# A minibinder against a plant MAP kinase kinase: interface review

The target, a mitogen-activated protein kinase kinase from flowering plants (Mesangiospermae): MEYIDMGTLETLAKNGVSLSEQLLSKICYQVLSGLEYLHSHKIIHRDLKPSNILIDSKMDVKISDFGVSKIMQRTLDPCNSYVGTCAYMSPERFDPDTYGSNYDGYAGDIWSLGLTLLELYMGHFPYLAPGQRPDWATLMCAICIGEPPRLPDGASESFRSFIDCCLQKDSSRRWSATQLLSHSFVSSVGRK

The starting design, a 64-residue minibinder: MRITRLQAYDLTQRALHLSAERVPVTDEDGNRGHGFLINIEVDGRWYELVIFRGKFNLREVPPQ

The predicted pose of the binder on its target:
Amino acid sequence: MEYIDMGTLETLAKNGVSLSEQLLSKICYQVLSGLEYLHSHKIIHRDLKPSNILIDSKMDVKISDFGVSKIMQRTLDPCNSYVGTCAYMSPERFDPDTYGSNYDGYAGDIWSLGLTLLELYMGHFPYLAPGQRPDWATLMCAICIGEPPRLPDGASESFRSFIDCCLQKDSSRRWSATQLLSHSFVSSVGRK
Amino acid sequence: MRITRLQAYDLTQRALHLSAERVPVTDEDGNRGHGFLINIEVDGRWYELVIFRGKFNLREVPPQ
Repeated sequence: MEYIDMGTLETLAKNGVSLSEQLLSKICYQVLSGLEYLHSHKIIHRDLKPSNILIDSKMDVKISDFGVSKIMQRTLDPCNSYVGTCAYMSPERFDPDTYGSNYDGYAGDIWSLGLTLLELYMGHFPYLAPGQRPDWATLMCAICIGEPPRLPDGASESFRSFIDCCLQKDSSRRWSATQLLSHSFVSSVGRK
Repeated sequence: MRITRLQAYDLTQRALHLSAERVPVTDEDGNRGHGFLINIEVDGRWYELVIFRGKFNLREVPPQ
């Protein structure tokens, strides 16, 4: 049955469709539950992005490809070949010398989650203009030197607060997956 | 020349050409590690921006 097949959230983002906060809250709850599970077992995903979030016709959401991400943890040099794989990386993955020994891979997954949600809400990748082709130098400068992207006007205070809890340049200020599951943006989903 | 993070970001946003690589750096205080060397072309002029330990040093260079 073709409508039962798993798809990715990348397909929704590519069609320029902006997802509602209500839908994103439901997706976010399920992704966070998956991340909390992985993190509680000391597993870091390292490659969270729309193409690695699977969704079916029943709106059941799963995270994929977390096993491959362990192999990639040693190599930022040179990541010139596939800029798309770097786009969701946290600032500290690009510039570990600036962020020192406090590098926290769990907090890196939270950054990637926040950026993914922001992209799905906006309908385009936050650091680039719609249709702009990414390159490593542009992404590195935007992510490491620039400010974290922000929600456009019109987003709820709850969603803005949630994104701010994810998209902090200082990884120690990011909330854990466990803390985010209690955040007002997603906690109402758990009541249903 | 030492510049601020915001000045560096503004320059990278105006660049017609932008490239970056990781390079070994020893700063003026003797700290050693790896930073970024960013080549920037703005308005026909070329710059090297070195980023190391949260510090931004800019110099103009001959055209590449």

The site has two main parts. One is a largely hydrophobic target helix carrying Trp136, Ala137, Met140, Cys141 and Ile145, followed by a loop with Gly146 and Glu147. The other is the target's more polar stretch from Phe94 to Tyr99, which includes Asp95, Asp97 and Thr98. The binder meets them with its first helix, four strands and a loop.

All structures and changes in binding described here are predictions, not measurements.

## The binder's helix and the margins of the site

Step 1 puts methionine in place of Tyr9, in the binder's first helix, and is predicted to have a neutral influence on binding. Tyrosine lies against the target's Ile145 and Gly146, whereas methionine touches only Gly146. The ring's contact with Ile145 therefore seems dispensable, perhaps because several other binder residues also cover that side chain. Tyr9 stays.

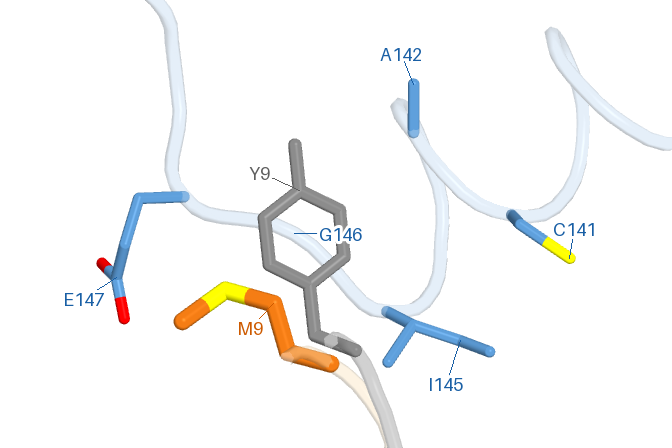
Methionine (orange) in place of the binder's Tyr9 (gray), with target residues in blue, including Ile145 and Gly146. Throughout, dashed lines are the polar contacts of just the one model drawn; the text goes by what most predictions agree on, which may be fewer bonds.

Step 2, valine in place of Thr26 on the binder's first strand, likely leaves predicted complex formation unaffected. The edit exchanges a hydroxyl for a methyl while keeping the branched shape that suits a strand. Neither residue makes lasting contact with the target, and Thr26 is retained.

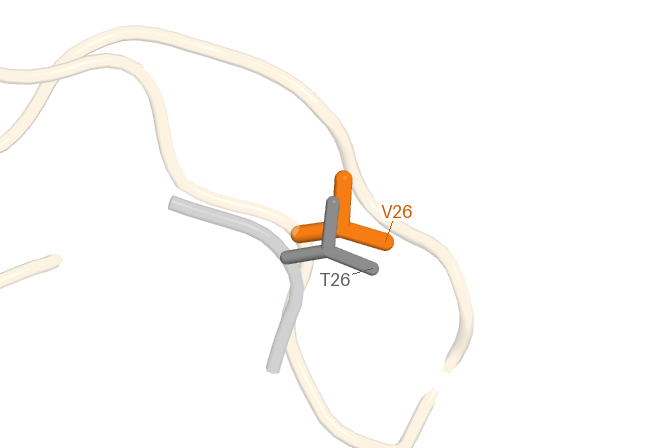
Valine in place of the binder's Thr26, with no target residue near enough to be shown.

The step 3 variant, with tyrosine in place of His34 on the binder's second strand, is expected to bind about as strongly as the best design so far. Both residues hydrogen-bond to the target's Asp97 through their own backbone, which may be why exchanging the rings matters so little. His34 remains.

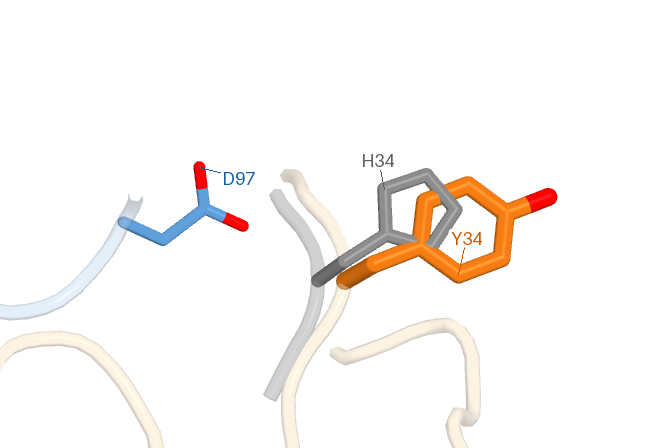
Tyrosine in place of the binder's His34, beside the target's Asp97.

## The surface at the target's Trp136 and Ala137

In step 4, glycine in place of the binder's Ala20 seems to disfavor the modelled complex relative to the best design so far. Alanine's methyl group, on the first strand, rests against the target's Trp136 and Ala137. With glycine the binder cannot be placed reliably, so there are no new contacts to compare. Losing the methyl and loosening the strand are both plausible causes. The edit is dropped.

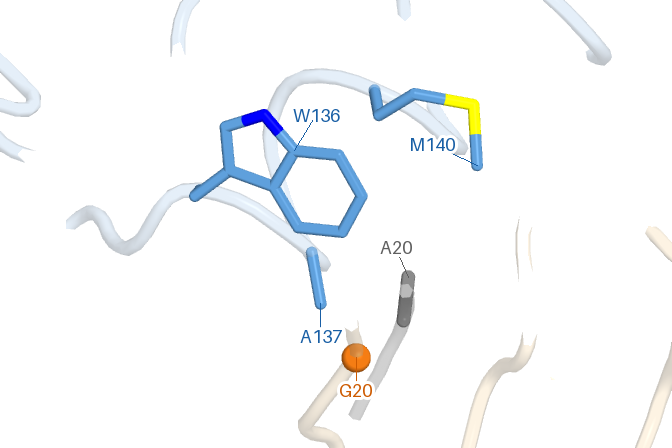
Glycine in place of the binder's Ala20, with the target's Trp136, Ala137 and Met140.

Step 5, tyrosine in place of Ala20 in the binder, is predicted to disfavor binding heavily. Again no dependable arrangement of the two proteins emerges. A large aromatic ring may simply not fit where a methyl meets the target's Trp136 and Ala137, and alanine stays.

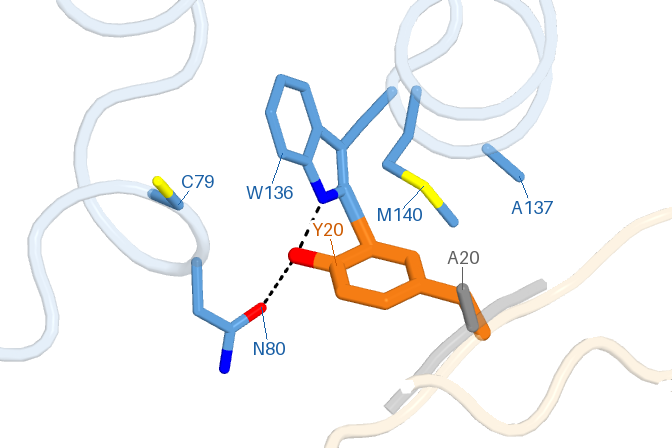
Tyrosine in place of the binder's Ala20, with the target's Cys79, Asn80, Trp136, Ala137 and Met140.

Step 6, leucine in place of the binder's Ala20, likely disfavors complex formation, and the computed loss is large. This variant's position on the target is uncertain too. Leucine is nonpolar, so bulk is a better shared explanation for the last two results than tyrosine's hydroxyl. Ala20 is kept, apparently offering a little packing without crowding.

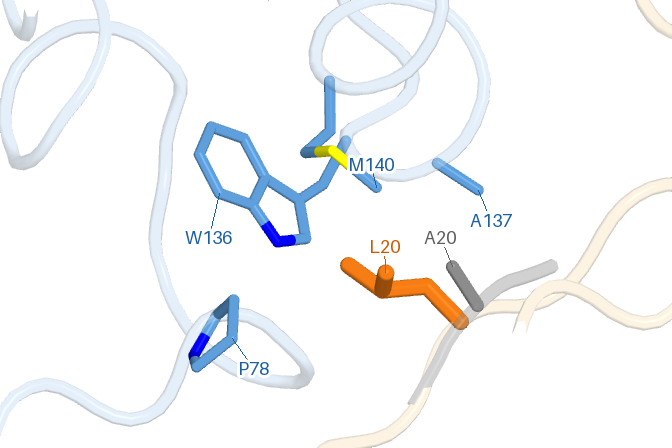
Leucine in place of the binder's Ala20, with the target's Pro78, Trp136, Ala137 and Met140.

## The strands facing the target's Ile145 and Phe94

The step 7 variant, with tyrosine in place of Phe56 on the binder's fourth strand, is predicted to bind more strongly. Both rings pack against the target's Ile145, and the added hydroxyl shows no hydrogen bond to the target, so the contacts do not explain the gain. Tyr56 is carried forward in the best design so far.

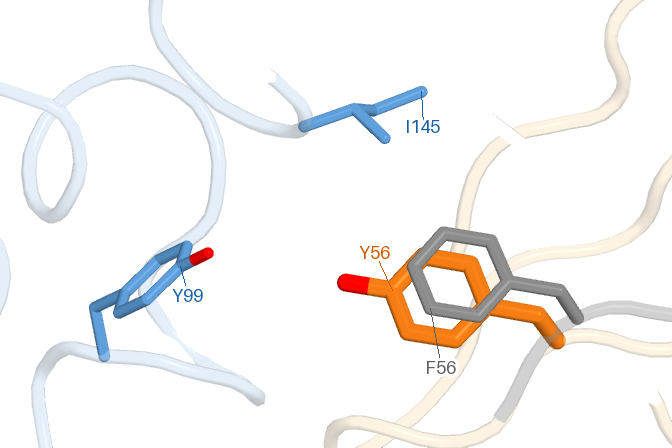
Tyrosine in place of the binder's Phe56, near the target's Tyr99 and Ile145.

Relative to that design, isoleucine in place of the binder's Tyr56 in step 8 seems to disfavor the predicted complex. The shorter, branched side chain loses steady contact with the target's Ile145, suggesting that it lacks the reach of an aromatic ring. Elsewhere the binder's Leu18 picks up a contact with the target's Thr138, evidently too little to compensate. Tyr56 stays.

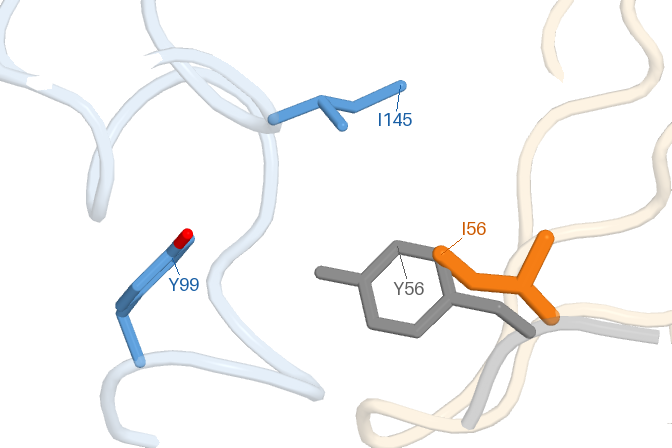
Isoleucine in place of the binder's Tyr56, near the target's Tyr99 and Ile145.

Step 9, tyrosine in place of Phe36 on the binder's second strand, is computed to favor binding. Phenylalanine sits among the target's Phe94, Asp95, Trp136 and Met140, where the two parts of the site meet. Tyrosine keeps the packing against Asp95 and Met140 and hydrogen-bonds to the backbone of Phe94, although packing against Phe94 and Trp136 is not seen in this model. The gain plausibly comes from giving that backbone a polar partner while a ring still covers the methionine. Tyr36 is carried forward.

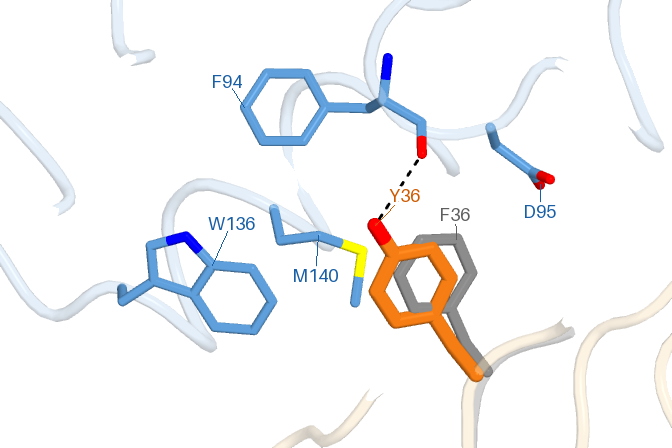
Tyrosine in place of the binder's Phe36, among the target's Phe94, Asp95, Trp136 and Met140.

Step 10, lysine in place of Ile51 on the binder's third strand, likely leaves complex formation unaffected in the model. Isoleucine touches only the target's Ile145. Lysine runs along the target's Cys144 and Ile145, forms a salt bridge with Asp95 and hydrogen-bonds to Thr98. Meanwhile the binder's Phe52 loses contact with the target's Asp97. That loss, or the cost of drawing a charge out of water, may offset the new bonds. Ile51 remains in the best design so far.

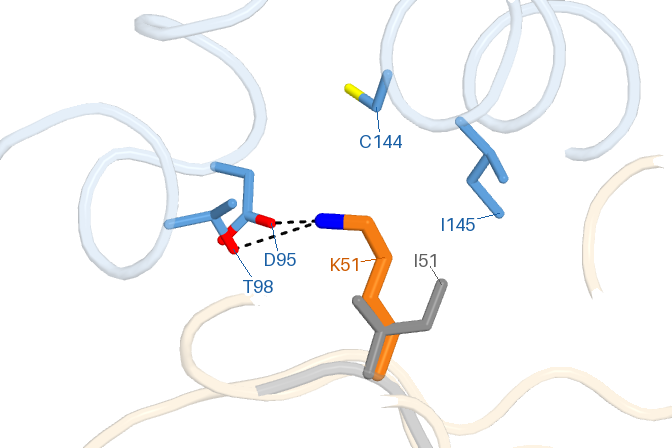
Lysine in place of the binder's Ile51, with the target's Asp95, Thr98, Cys144 and Ile145.

## The target's helix at Cys141

The step 11 variant, with tyrosine in place of Thr12 in the binder's first helix, is expected to bind far less strongly. Threonine fits against the target's Cys141, while the tyrosine variant yields no trustworthy model of the complex. As at binder position 20, a reasonable inference is that the surfaces lie too close to admit a ring. Thr12 is retained.

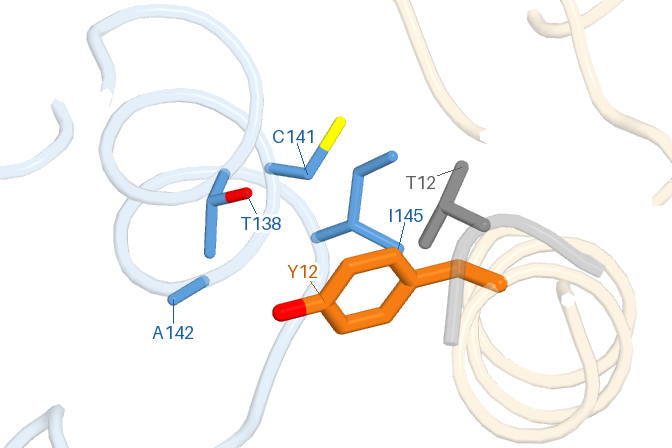
Tyrosine in place of the binder's Thr12, with the target's Thr138, Cys141, Ala142 and Ile145.

## The polar flanks at the target's Thr98 and Glu147

In step 12, histidine in place of Gly54 in the binder's loop seems to favor the modelled complex over that of the best design so far. Glycine offers only a backbone hydrogen bond to the target's Thr98. Histidine hydrogen-bonds to the backbone of Thr98 and lies against both it and the neighboring Tyr99. There appears to be room here for a side chain to cover surface that glycine leaves bare. His54 is carried forward.

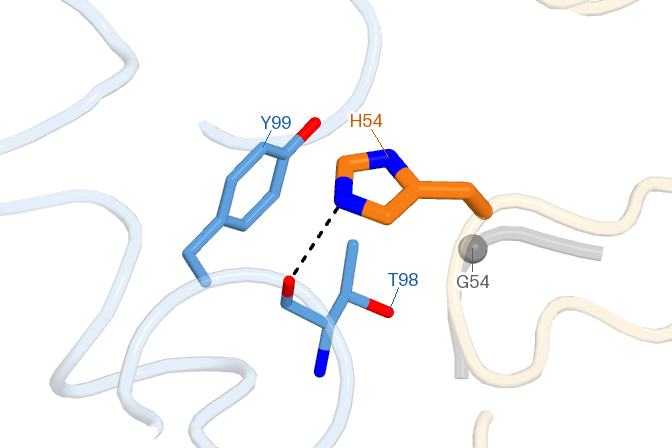
Histidine in place of the binder's Gly54, beside the target's Thr98 and Tyr99.

Step 13, leucine in place of Arg5 in the binder's first helix, is predicted to disfavor binding by a wide margin. Arginine packs against the target's Ile145, hydrogen-bonds to its backbone and forms a salt bridge with Glu147. The leucine variant has no well-defined placement on the target. Its side chain can make neither polar bond, which probably outweighs any relief from removing a positive charge near the target's Lys169. Arg5 stays.

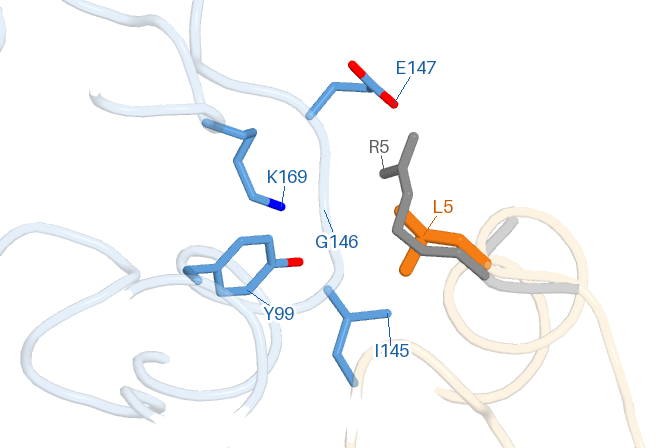
Leucine in place of the binder's Arg5, overlaid on the earlier design's pose, with target residues including Ile145, Glu147 and Lys169.

Step 14, lysine in place of the binder's Ile51 with His54 now present, likely favors complex formation according to the model. Isoleucine's lone contact with the target's Ile145 again gives way to packing on Cys144 and Ile145, a salt bridge with Asp95 and a hydrogen bond to Thr98. The binder's Phe52 again parts from the target's Asp97, and the binder's His54 loses both its hydrogen bond to the target's Thr98 and its contact with Tyr99. Lys51 is carried forward.

The only sequence difference from step 10 is His54, so the value of this lysine may depend on the adjoining loop. Its own contacts are the same both times and do not explain the different outcomes.

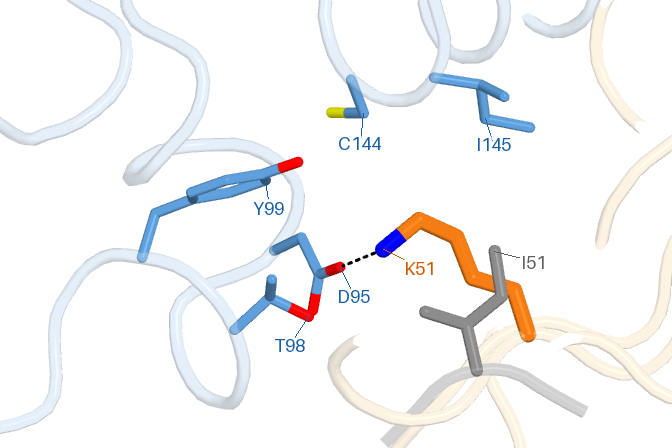
Lysine in place of the binder's Ile51, with the target's Asp95, Thr98, Tyr99, Cys144 and Ile145.

The step 15 variant, with tyrosine in place of the binder's Arg5, is predicted to bind much less strongly. Tyrosine preserves the packing against the target's Ile145 and the hydrogen bond to its backbone. It also touches and hydrogen-bonds to the target's Glu147, but being neutral it cannot form the salt bridge. Together with the leucine result, this points to charge pairing as the feature that matters. Arg5 is kept.

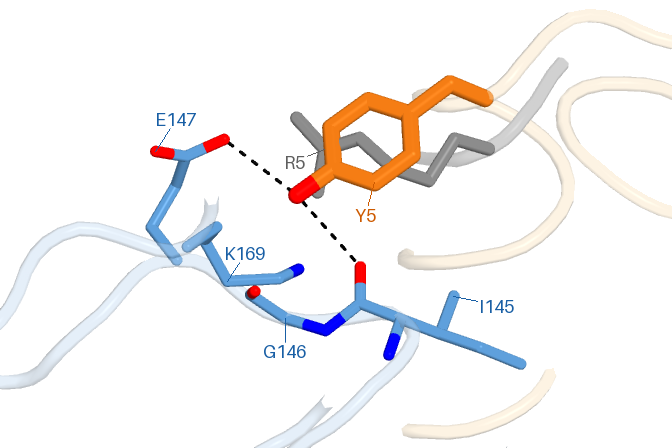
Tyrosine in place of the binder's Arg5, with the target's Ile145, Gly146, Glu147 and Lys169.

## The interface as a whole

The best design overall comes from step 14: MRITRLQAYDLTQRALHLSAERVPVTDEDGNRGHGYLINIEVDGRWYELVKFRHKYNLREVPPQ

It differs from the start by Tyr36, Lys51, His54 and Tyr56. Its predicted binding is far better, and its interface is modelled with confidence. In this model the binder's Tyr36 packs against the target's Phe94 and Trp136 as well as Asp95 and Met140, while keeping its hydrogen bond.

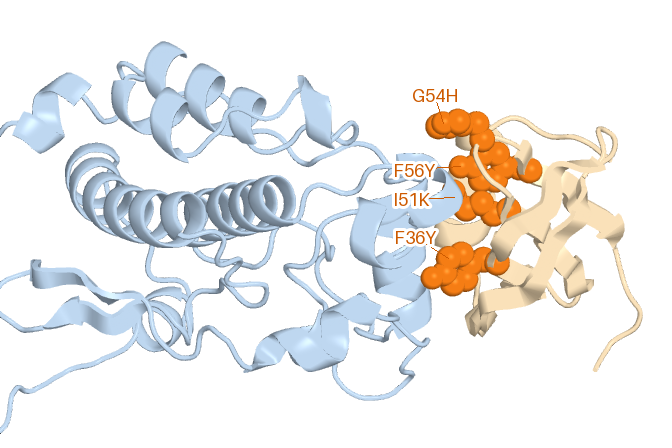
The whole final complex, with the target in pale blue, the binder in pale orange and the side chains that differ from the start as orange spheres.

The predictions favor a binder that covers the target's hydrophobic helix and pairs positive charges with the acidic residues around it. The binder's Thr12, Leu18 and Ile38 gather on the target's Cys141. At binder position 56, an aromatic ring is preferred against the target's Ile145, with tyrosine ahead of both phenylalanine and isoleucine. Tyrosine is also preferred at binder position 36, where it combines packing with a bond to the target's backbone.

For charge pairing, the models favor the binder's Arg5 opposite the target's Glu147 and, with histidine at binder position 54, Lys51 opposite the target's Asp95. The binder's Arg22 pairs with the target's Asp97, though no edit tests its contribution. Binder positions 9, 26 and 34 each tolerate the one alternative tried.

The predictions argue against a neutral residue at binder position 5, bulky side chains at positions 12 and 20, and glycine at position 20, where alanine is the best of those tried.